# A nanobody against a gamma-glutamylcyclotransferase family protein

The target was a gamma-glutamylcyclotransferase family protein from Bacillaceae.

Target sequence: MSSKSQIQDKNMKSSLVFVYGTLRKGESNHHLLAGTNCVNERAWINGTLYDTGQGYPALSLTPFGSVYGEVYEVDDKLISKLDQLEGYQFGRERNLYEREMKKIMTNDGLVETYIYTVDHNPSLCIKRIECGDWVNRS

Starting nanobody, numbered sequentially like the target: EVKLVESGGGLVQPGGSLRLSCAASGSTSGINYMGWYRQTPGKQRDLVADINSGGSTNYGDSVKGRFTISRDNTKNTVYLQMNSLKPEDTAVYYCYGLIAKPPSYWGQGTQVTVSS

A model of the two together, with the target as the first chain:
Amino acid sequence: MSSKSQIQDKNMKSSLVFVYGTLRKGESNHHLLAGTNCVNERAWINGTLYDTGQGYPALSLTPFGSVYGEVYEVDDKLISKLDQLEGYQFGRERNLYEREMKKIMTNDGLVETYIYTVDHNPSLCIKRIECGDWVNRS
Amino acid sequence: EVKLVESGGGLVQPGGSLRLSCAASGSTSGINYMGWYRQTPGKQRDLVADINSGGSTNYGDSVKGRFTISRDNTKNTVYLQMNSLKPEDTAVYYCYGLIAKPPSYWGQGTQVTVSS
Repeated sequence: MSSKSQIQDKNMKSSLVFVYGTLRKGESNHHLLAGTNCVNERAWINGTLYDTGQGYPALSLTPFGSVYGEVYEVDDKLISKLDQLEGYQFGRERNLYEREMKKIMTNDGLVETYIYTVDHNPSLCIKRIECGDWVNRS
Repeated sequence: EVKLVESGGGLVQPGGSLRLSCAASGSTSGINYMGWYRQTPGKQRDLVADINSGGSTNYGDSVKGRFTISRDNTKNTVYLQMNSLKPEDTAVYYCYGLIAKPPSYWGQGTQVTVSS
């Protein structure tokens, strides 16, 4: 009987995720990020932010506009939970959101993060949030 | 469309045990994770434990080894067995259900008090 690799006791395999909506600090789903490291409290990407009318925003990557968010360090277990929240499954024909890897702008330079977008699902793009900032959208 | 009802809270002495239940009703087929968060006054809700439909579990660091979450998919119910309770476990325990958008669902909360 062969033995596999030892149990890792540190977060050796982790990824960055850019969040721009209900996962942001103070928002309804932020509790899912409890205990994670917030790497950047203010980050942004070129794009257009929309209110879906269903209590959450949608991001379409466009060459103009700015969408503001936060960057968190997450492990594989948490990525799986976020995929469930965002309606994403690898290999599935249709997803609510798609998970992509993109370069995100920060005051400390560019960072590569996961991001959930709706570029191929324009039906969620109901009302533009002109300021690009879900938290400060008033 | 989804209703979560917690039960089983109460007053217990340190070292004691409690078992919480959370039953889901309504359009439950979309709930992938169910479990509990807990909250003390003035603080954020912290993960206690959750379990997905396939049985994979997550635990908060402070409860590992003392709490066990389980799920009965035929009853749409999750159970939290809380052993070796400490005064620090005193909180309101909220049942929680995660679905793909729209927003997740919360129960009304059940008080657990651990004191001599």

All structures and effects on binding described here were computational predictions, not measurements.

## Contacts from CDR3 and CDR1

Trial 1 applied p.Ser104Gly to the starting design, the first baseline. This CDR3 serine only grazed target Asn29 and Leu85. The predicted effect on binding was negative. The variant had no reliable pose, and such faint contacts hardly explained the loss, although glycine may have made the loop too flexible.

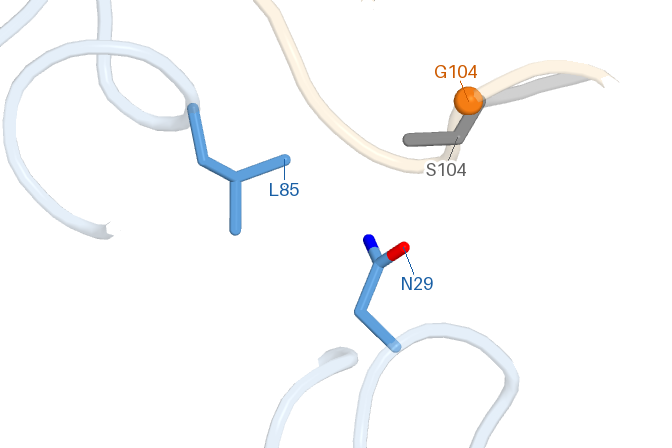
The p.Ser104Gly variant laid onto the earlier pose, with the old side chain gray, the new residue orange and target Asn29 and Leu85 blue. The close-ups each come from a single predicted structure, whose polar contacts are dashed; the text follows the consensus of the predictions, so the two can differ.

Trial 2 introduced p.Tyr33Leu in CDR1, where the tyrosine rested against Lys81 and Gln84 on a target helix. With leucine, the binder appeared in the model to bind less tightly. Its placement became uncertain. A flat ring can lie along the methylene groups of lysine and glutamine, and branched leucine presumably covered them less well.

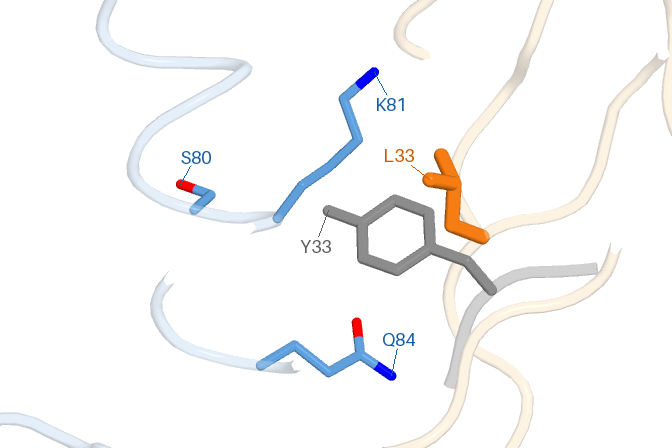
Close-up of p.Tyr33Leu with target Ser80, Lys81 and Gln84.

Trial 3 tested p.Tyr96Arg at the base of CDR3. The tyrosine hydrogen-bonded to target His31 and packed against both that residue and target Leu32. The mutation made for a worse predicted binder, with no dependable pose. A flexible, charged side chain was probably a poor substitute for a ring beside this partly nonpolar patch.

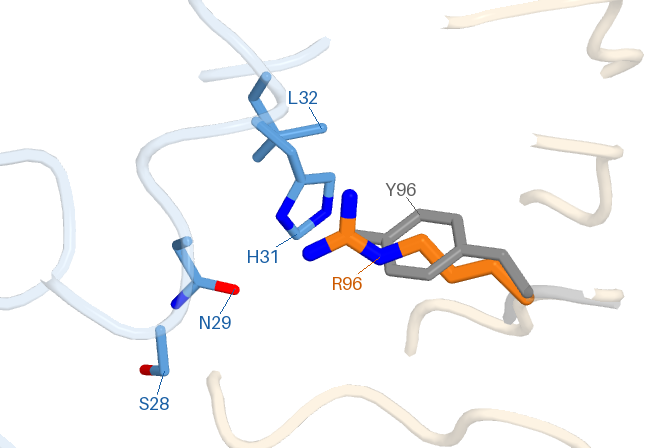
The p.Tyr96Arg variant laid onto the earlier pose, with target Ser28, Asn29, His31 and Leu32.

Trial 4, p.Tyr33Trp, returned to the ring lying against target Lys81 and Gln84. Edited this way, the binder was expected to bind less strongly. It could not be docked with confidence. Since both leucine and tryptophan fell short, the site seemed to prefer tyrosine's particular size and shape.

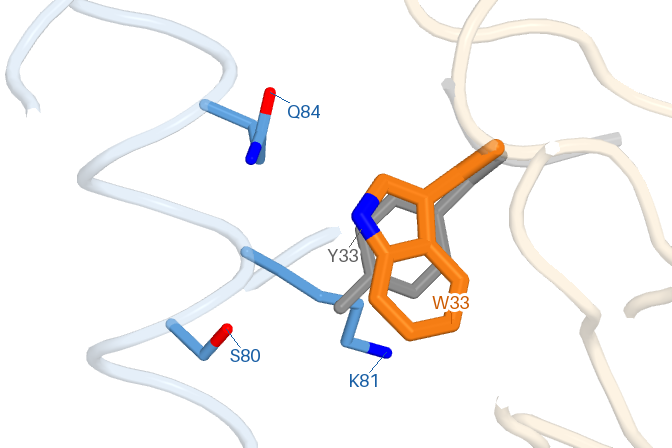
Close-up of p.Tyr33Trp with target Ser80, Lys81 and Gln84.

In trial 5, p.Tyr96Phe removed only the hydroxyl from the residue that touched target His31 and Leu32. The modelled complex seemed more loosely bound, and its geometry was unresolved. Phenylalanine cannot make tyrosine's hydrogen bond to His31, which suggested that the hydroxyl mattered in this baseline.

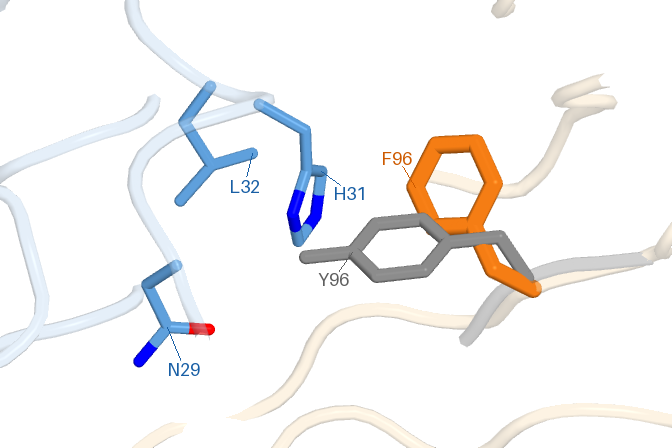
Close-up of p.Tyr96Phe with target Asn29, His31 and Leu32.

## Along the CDR3 loop

Trial 6 made the mutation p.Ala100Val. The alanine lay in only marginal contact with target Gln84, Leu85 and Gly87. According to the prediction, this probably improved binding. Val100 packed against target Gly87, and binder Leu98 gained a contact with target Leu32. Glycine leaves its backbone exposed, and valine's extra methyl groups may have filled the space above it. This variant became the baseline.

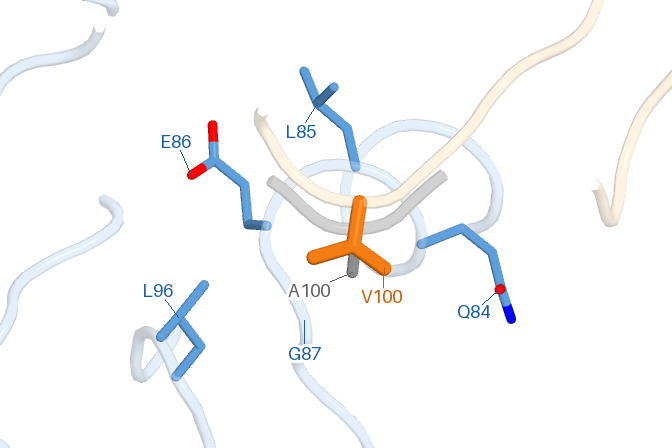
Close-up of p.Ala100Val with target Gln84, Leu85, Glu86, Gly87 and Leu96.

Trial 7 brought p.Tyr96Leu to the new baseline, in which the tyrosine still hydrogen-bonded to target His31 and touched Leu32. The computed effect on binding was negative, and no trustworthy pose emerged. Like arginine and phenylalanine, leucine lacked the combination of ring and hydroxyl that this site apparently favored.

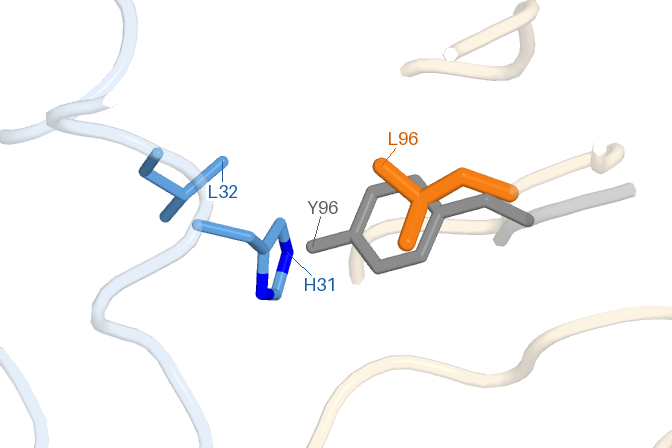
Close-up of p.Tyr96Leu with target His31 and Leu32.

Trial 8 examined p.Lys101Asn. This CDR3 lysine packed against target Tyr56, Glu86, Leu96 and Tyr97, formed a salt bridge with Glu86, and shared a backbone-to-backbone hydrogen bond with Leu85. With asparagine, the binder was predicted to bind far less tightly. The model found no convincing placement. Lysine offers a long nonpolar stem for packing and a positive tip for the carboxylate, and short, neutral asparagine probably replaced neither.

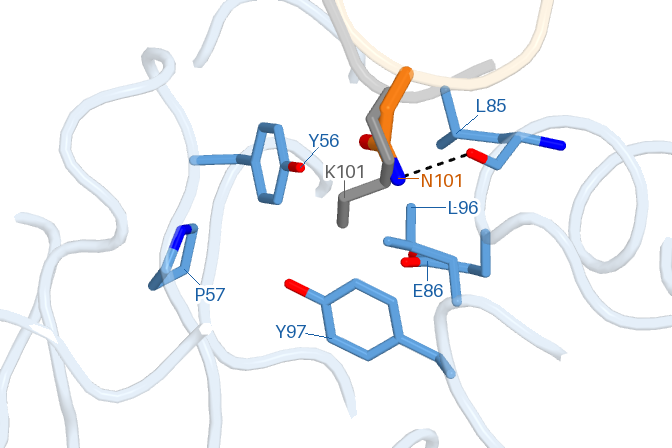
Close-up of p.Lys101Asn with target Tyr56, Pro57, Leu85, Glu86, Leu96 and Tyr97.

Trial 9 changed the next residue with p.Pro102Arg. The proline had touched target Tyr56 in the starting design but held no consistent contact in the baseline. The mutation made for a much better predicted binder and was carried forward.

The backbones of binder Arg102 and Ser104 now hydrogen-bonded to target Asn29, and binder Pro103 packed against target Ser28. Framework Tyr37 of the binder gained a hydrogen bond to the backbone of target His31, while binder Tyr96 lost its contacts with His31 and Leu32. Proline restricts backbone geometry, so its removal may have let CDR3 settle against the target loop around Asn29.

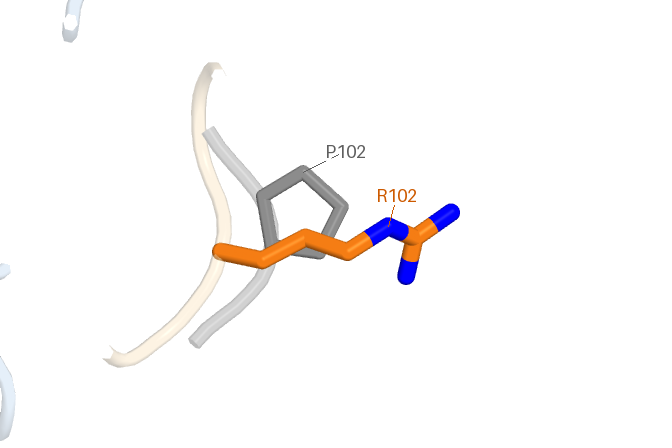
Close-up of p.Pro102Arg, with no target residue near enough to be drawn.

## CDR1 and the helix bearing Gln84

Trial 10 applied p.Asn32Val to the baseline, which now held Val100 and Arg102. The binder's asparagine both packed against target Gln84 and hydrogen-bonded to it. So edited, the binder was expected to bind less strongly. Valine kept the packing but not the hydrogen bond, and binder Leu98 also lost contact with Gln84. The glutamine's amide evidently preferred a polar partner.

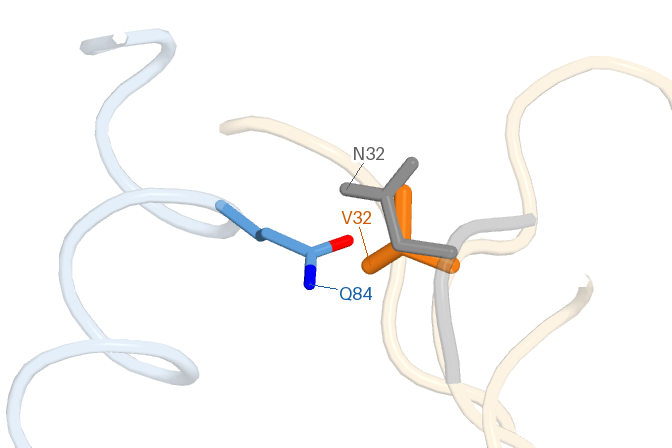
Close-up of p.Asn32Val with target Gln84.

In trial 11, p.Tyr33Glu placed an acidic side chain where the ring lay against target Lys81 and Gln84. The modelled complex seemed much more loosely bound, with no well-defined pose. Glutamate might have paired with the lysine, but it gave up the ring's broad surface. Binder Asp50 had also been that lysine's salt-bridge partner in the starting design, so a second acid may have added little.

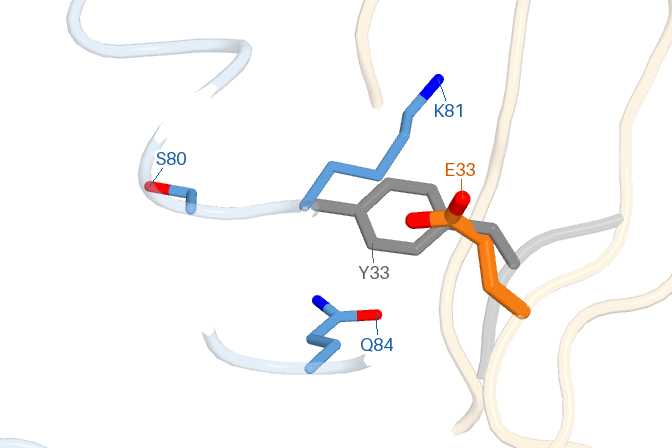
Close-up of p.Tyr33Glu with target Ser80, Lys81 and Gln84.

## CDR3 and the surface from Asn29 to Tyr97

Trial 12 tested p.Leu98Val. This binder leucine spanned two target helices, touching Leu32 on one and Lys81, Gln84 and Leu85 on the other. The prediction was that the mutation probably impaired binding severely. Val98 retained only the contact with Leu85. One carbon shorter, it was apparently unable to reach across the site.

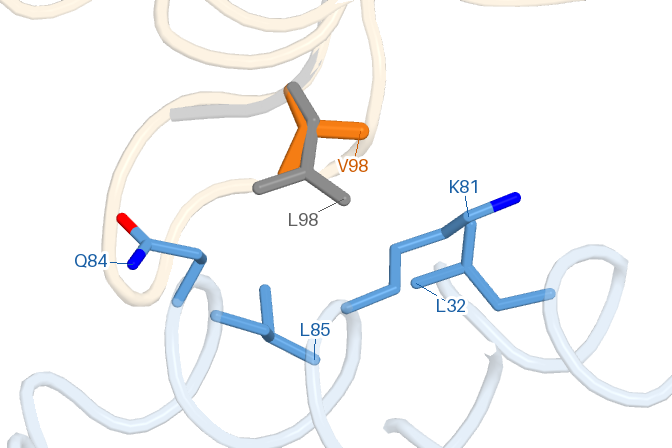
Close-up of p.Leu98Val with target Leu32, Lys81, Gln84 and Leu85.

Trial 13 introduced p.Ser104Lys. In this baseline, the serine hydrogen-bonded to target His31 and, through its backbone, to Asn29. The computed effect on binding was strongly negative, and the variant could not be placed reliably. Lysine may have been too long for such a close approach. Taken with the glycine result, this suggested a preference for a small polar side chain.

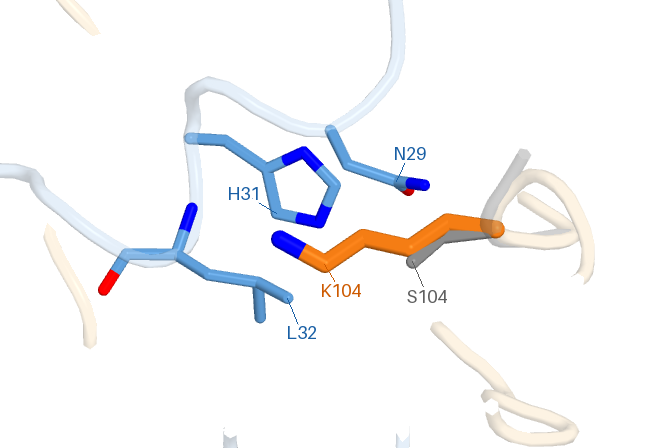
The p.Ser104Lys variant laid onto the earlier pose, with target Asn29, His31 and Leu32.

Trial 14, p.Leu98Arg, again replaced the leucine contacting target Leu32, Lys81, Gln84 and Leu85. With arginine, the binder appeared in the model to bind far less tightly. No credible pose was obtained. Arginine had the reach that valine lacked, but it would have put a positive charge between two leucines and near Lys81, which was probably costly.

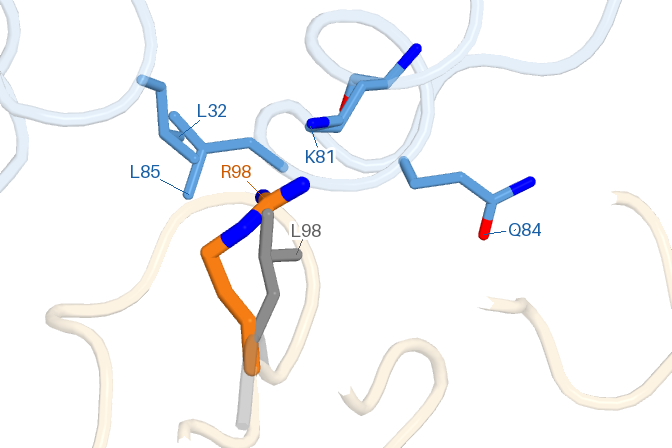
The p.Leu98Arg variant laid onto the earlier pose, with target Leu32, Lys81, Gln84 and Leu85.

Trial 15 repeated p.Lys101Asn, now with Arg102 beside it. The lysine still had its salt bridge to target Glu86, its backbone bond to Leu85 and its packing against Tyr56, Glu86, Leu96 and Tyr97. The mutation again made for a far worse predicted binder with an uncertain pose. The neighboring positive charge evidently could not stand in for the lysine.

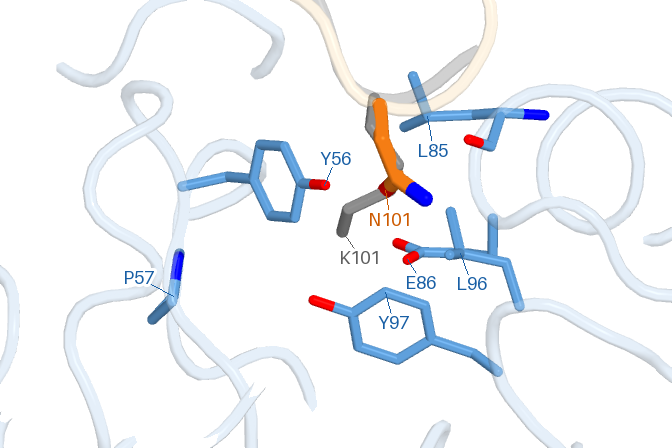
Close-up of p.Lys101Asn with target Tyr56, Pro57, Leu85, Glu86, Leu96 and Tyr97.

Trial 16 made the mutation p.Arg102Asn, at a residue whose only steady contact was a backbone hydrogen bond to target Asn29. With this change, the binder was expected to bind less strongly. Asn102 kept that bond, so the contacts did not explain the difference. Escaping proline was perhaps only part of arginine's benefit, with its charge or its effect on loop shape also contributing.

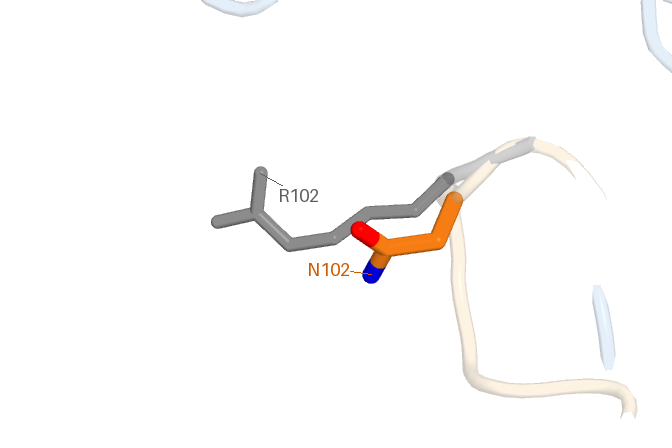
Close-up of p.Arg102Asn, with no target residue near enough to be drawn.

In trial 17, p.Leu98Phe put an aromatic ring in place of the leucine that touched target Leu32, Lys81, Gln84 and Leu85. The modelled complex seemed more tightly bound. Phe98 kept all those partners, and binder Tyr96 regained its packing against target Leu32. Larger than valine or leucine and uncharged, unlike arginine, phenylalanine probably filled the space between the helices more completely. The mutation was retained.

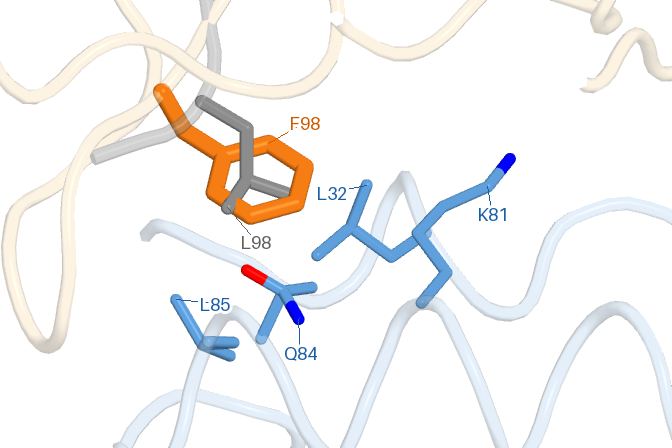
Close-up of p.Leu98Phe with target Leu32, Lys81, Gln84 and Leu85.

## The resulting interface

The best design overall was p.Leu98Phe + p.Ala100Val + p.Pro102Arg. It was predicted to bind far better than the starting nanobody, and its interface was modelled with confidence.

Final sequence: EVKLVESGGGLVQPGGSLRLSCAASGSTSGINYMGWYRQTPGKQRDLVADINSGGSTNYGDSVKGRFTISRDNTKNTVYLQMNSLKPEDTAVYYCYGFIVKRPSYWGQGTQVTVSS

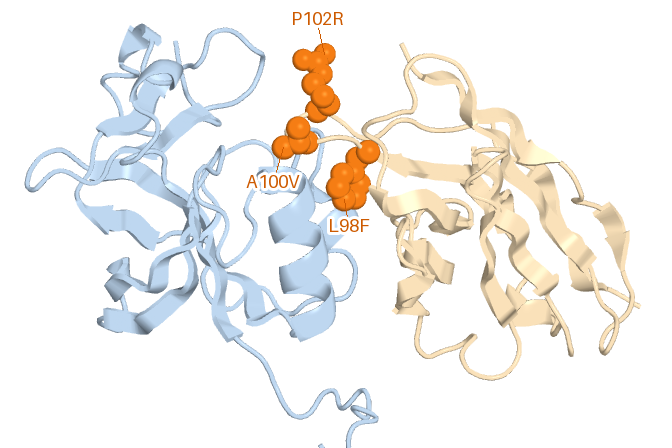
The whole final complex, with the target pale blue, the binder pale orange and the side chains that differ from the start as orange spheres.

The predictions favored a binder anchored by two CDR3 residues. Position 98 needed a large hydrophobic side chain, best phenylalanine among those tried, across target Leu32, Lys81, Gln84 and Leu85. Position 101 favored lysine, long and positive, to pair with target Glu86 while packing against Tyr56, Leu96 and Tyr97.

Near target Asn29 and His31, the predictions favored arginine at binder position 102 and a small polar serine at 104. Tyrosine outperformed each replacement at binder position 96, although all were tried before the loop's contacts shifted. Valine was preferred to alanine at 100, even though its contact with target Gly87 was not evident in the final model.

On the helix carrying target Lys81 and Gln84, the favored CDR1 residues were a hydrogen-bonding asparagine at 32 and tyrosine at 33. Binder Tyr37 and Trp106 against target His31, Asp50 against Lys81, and Thr57 and Asn58 against Lys77 completed the interface but were never varied. The changes most strongly disfavored were shrinking or charging binder position 98, trading Lys101 for a short neutral residue, placing an acid at 33 and placing a long basic side chain at 104.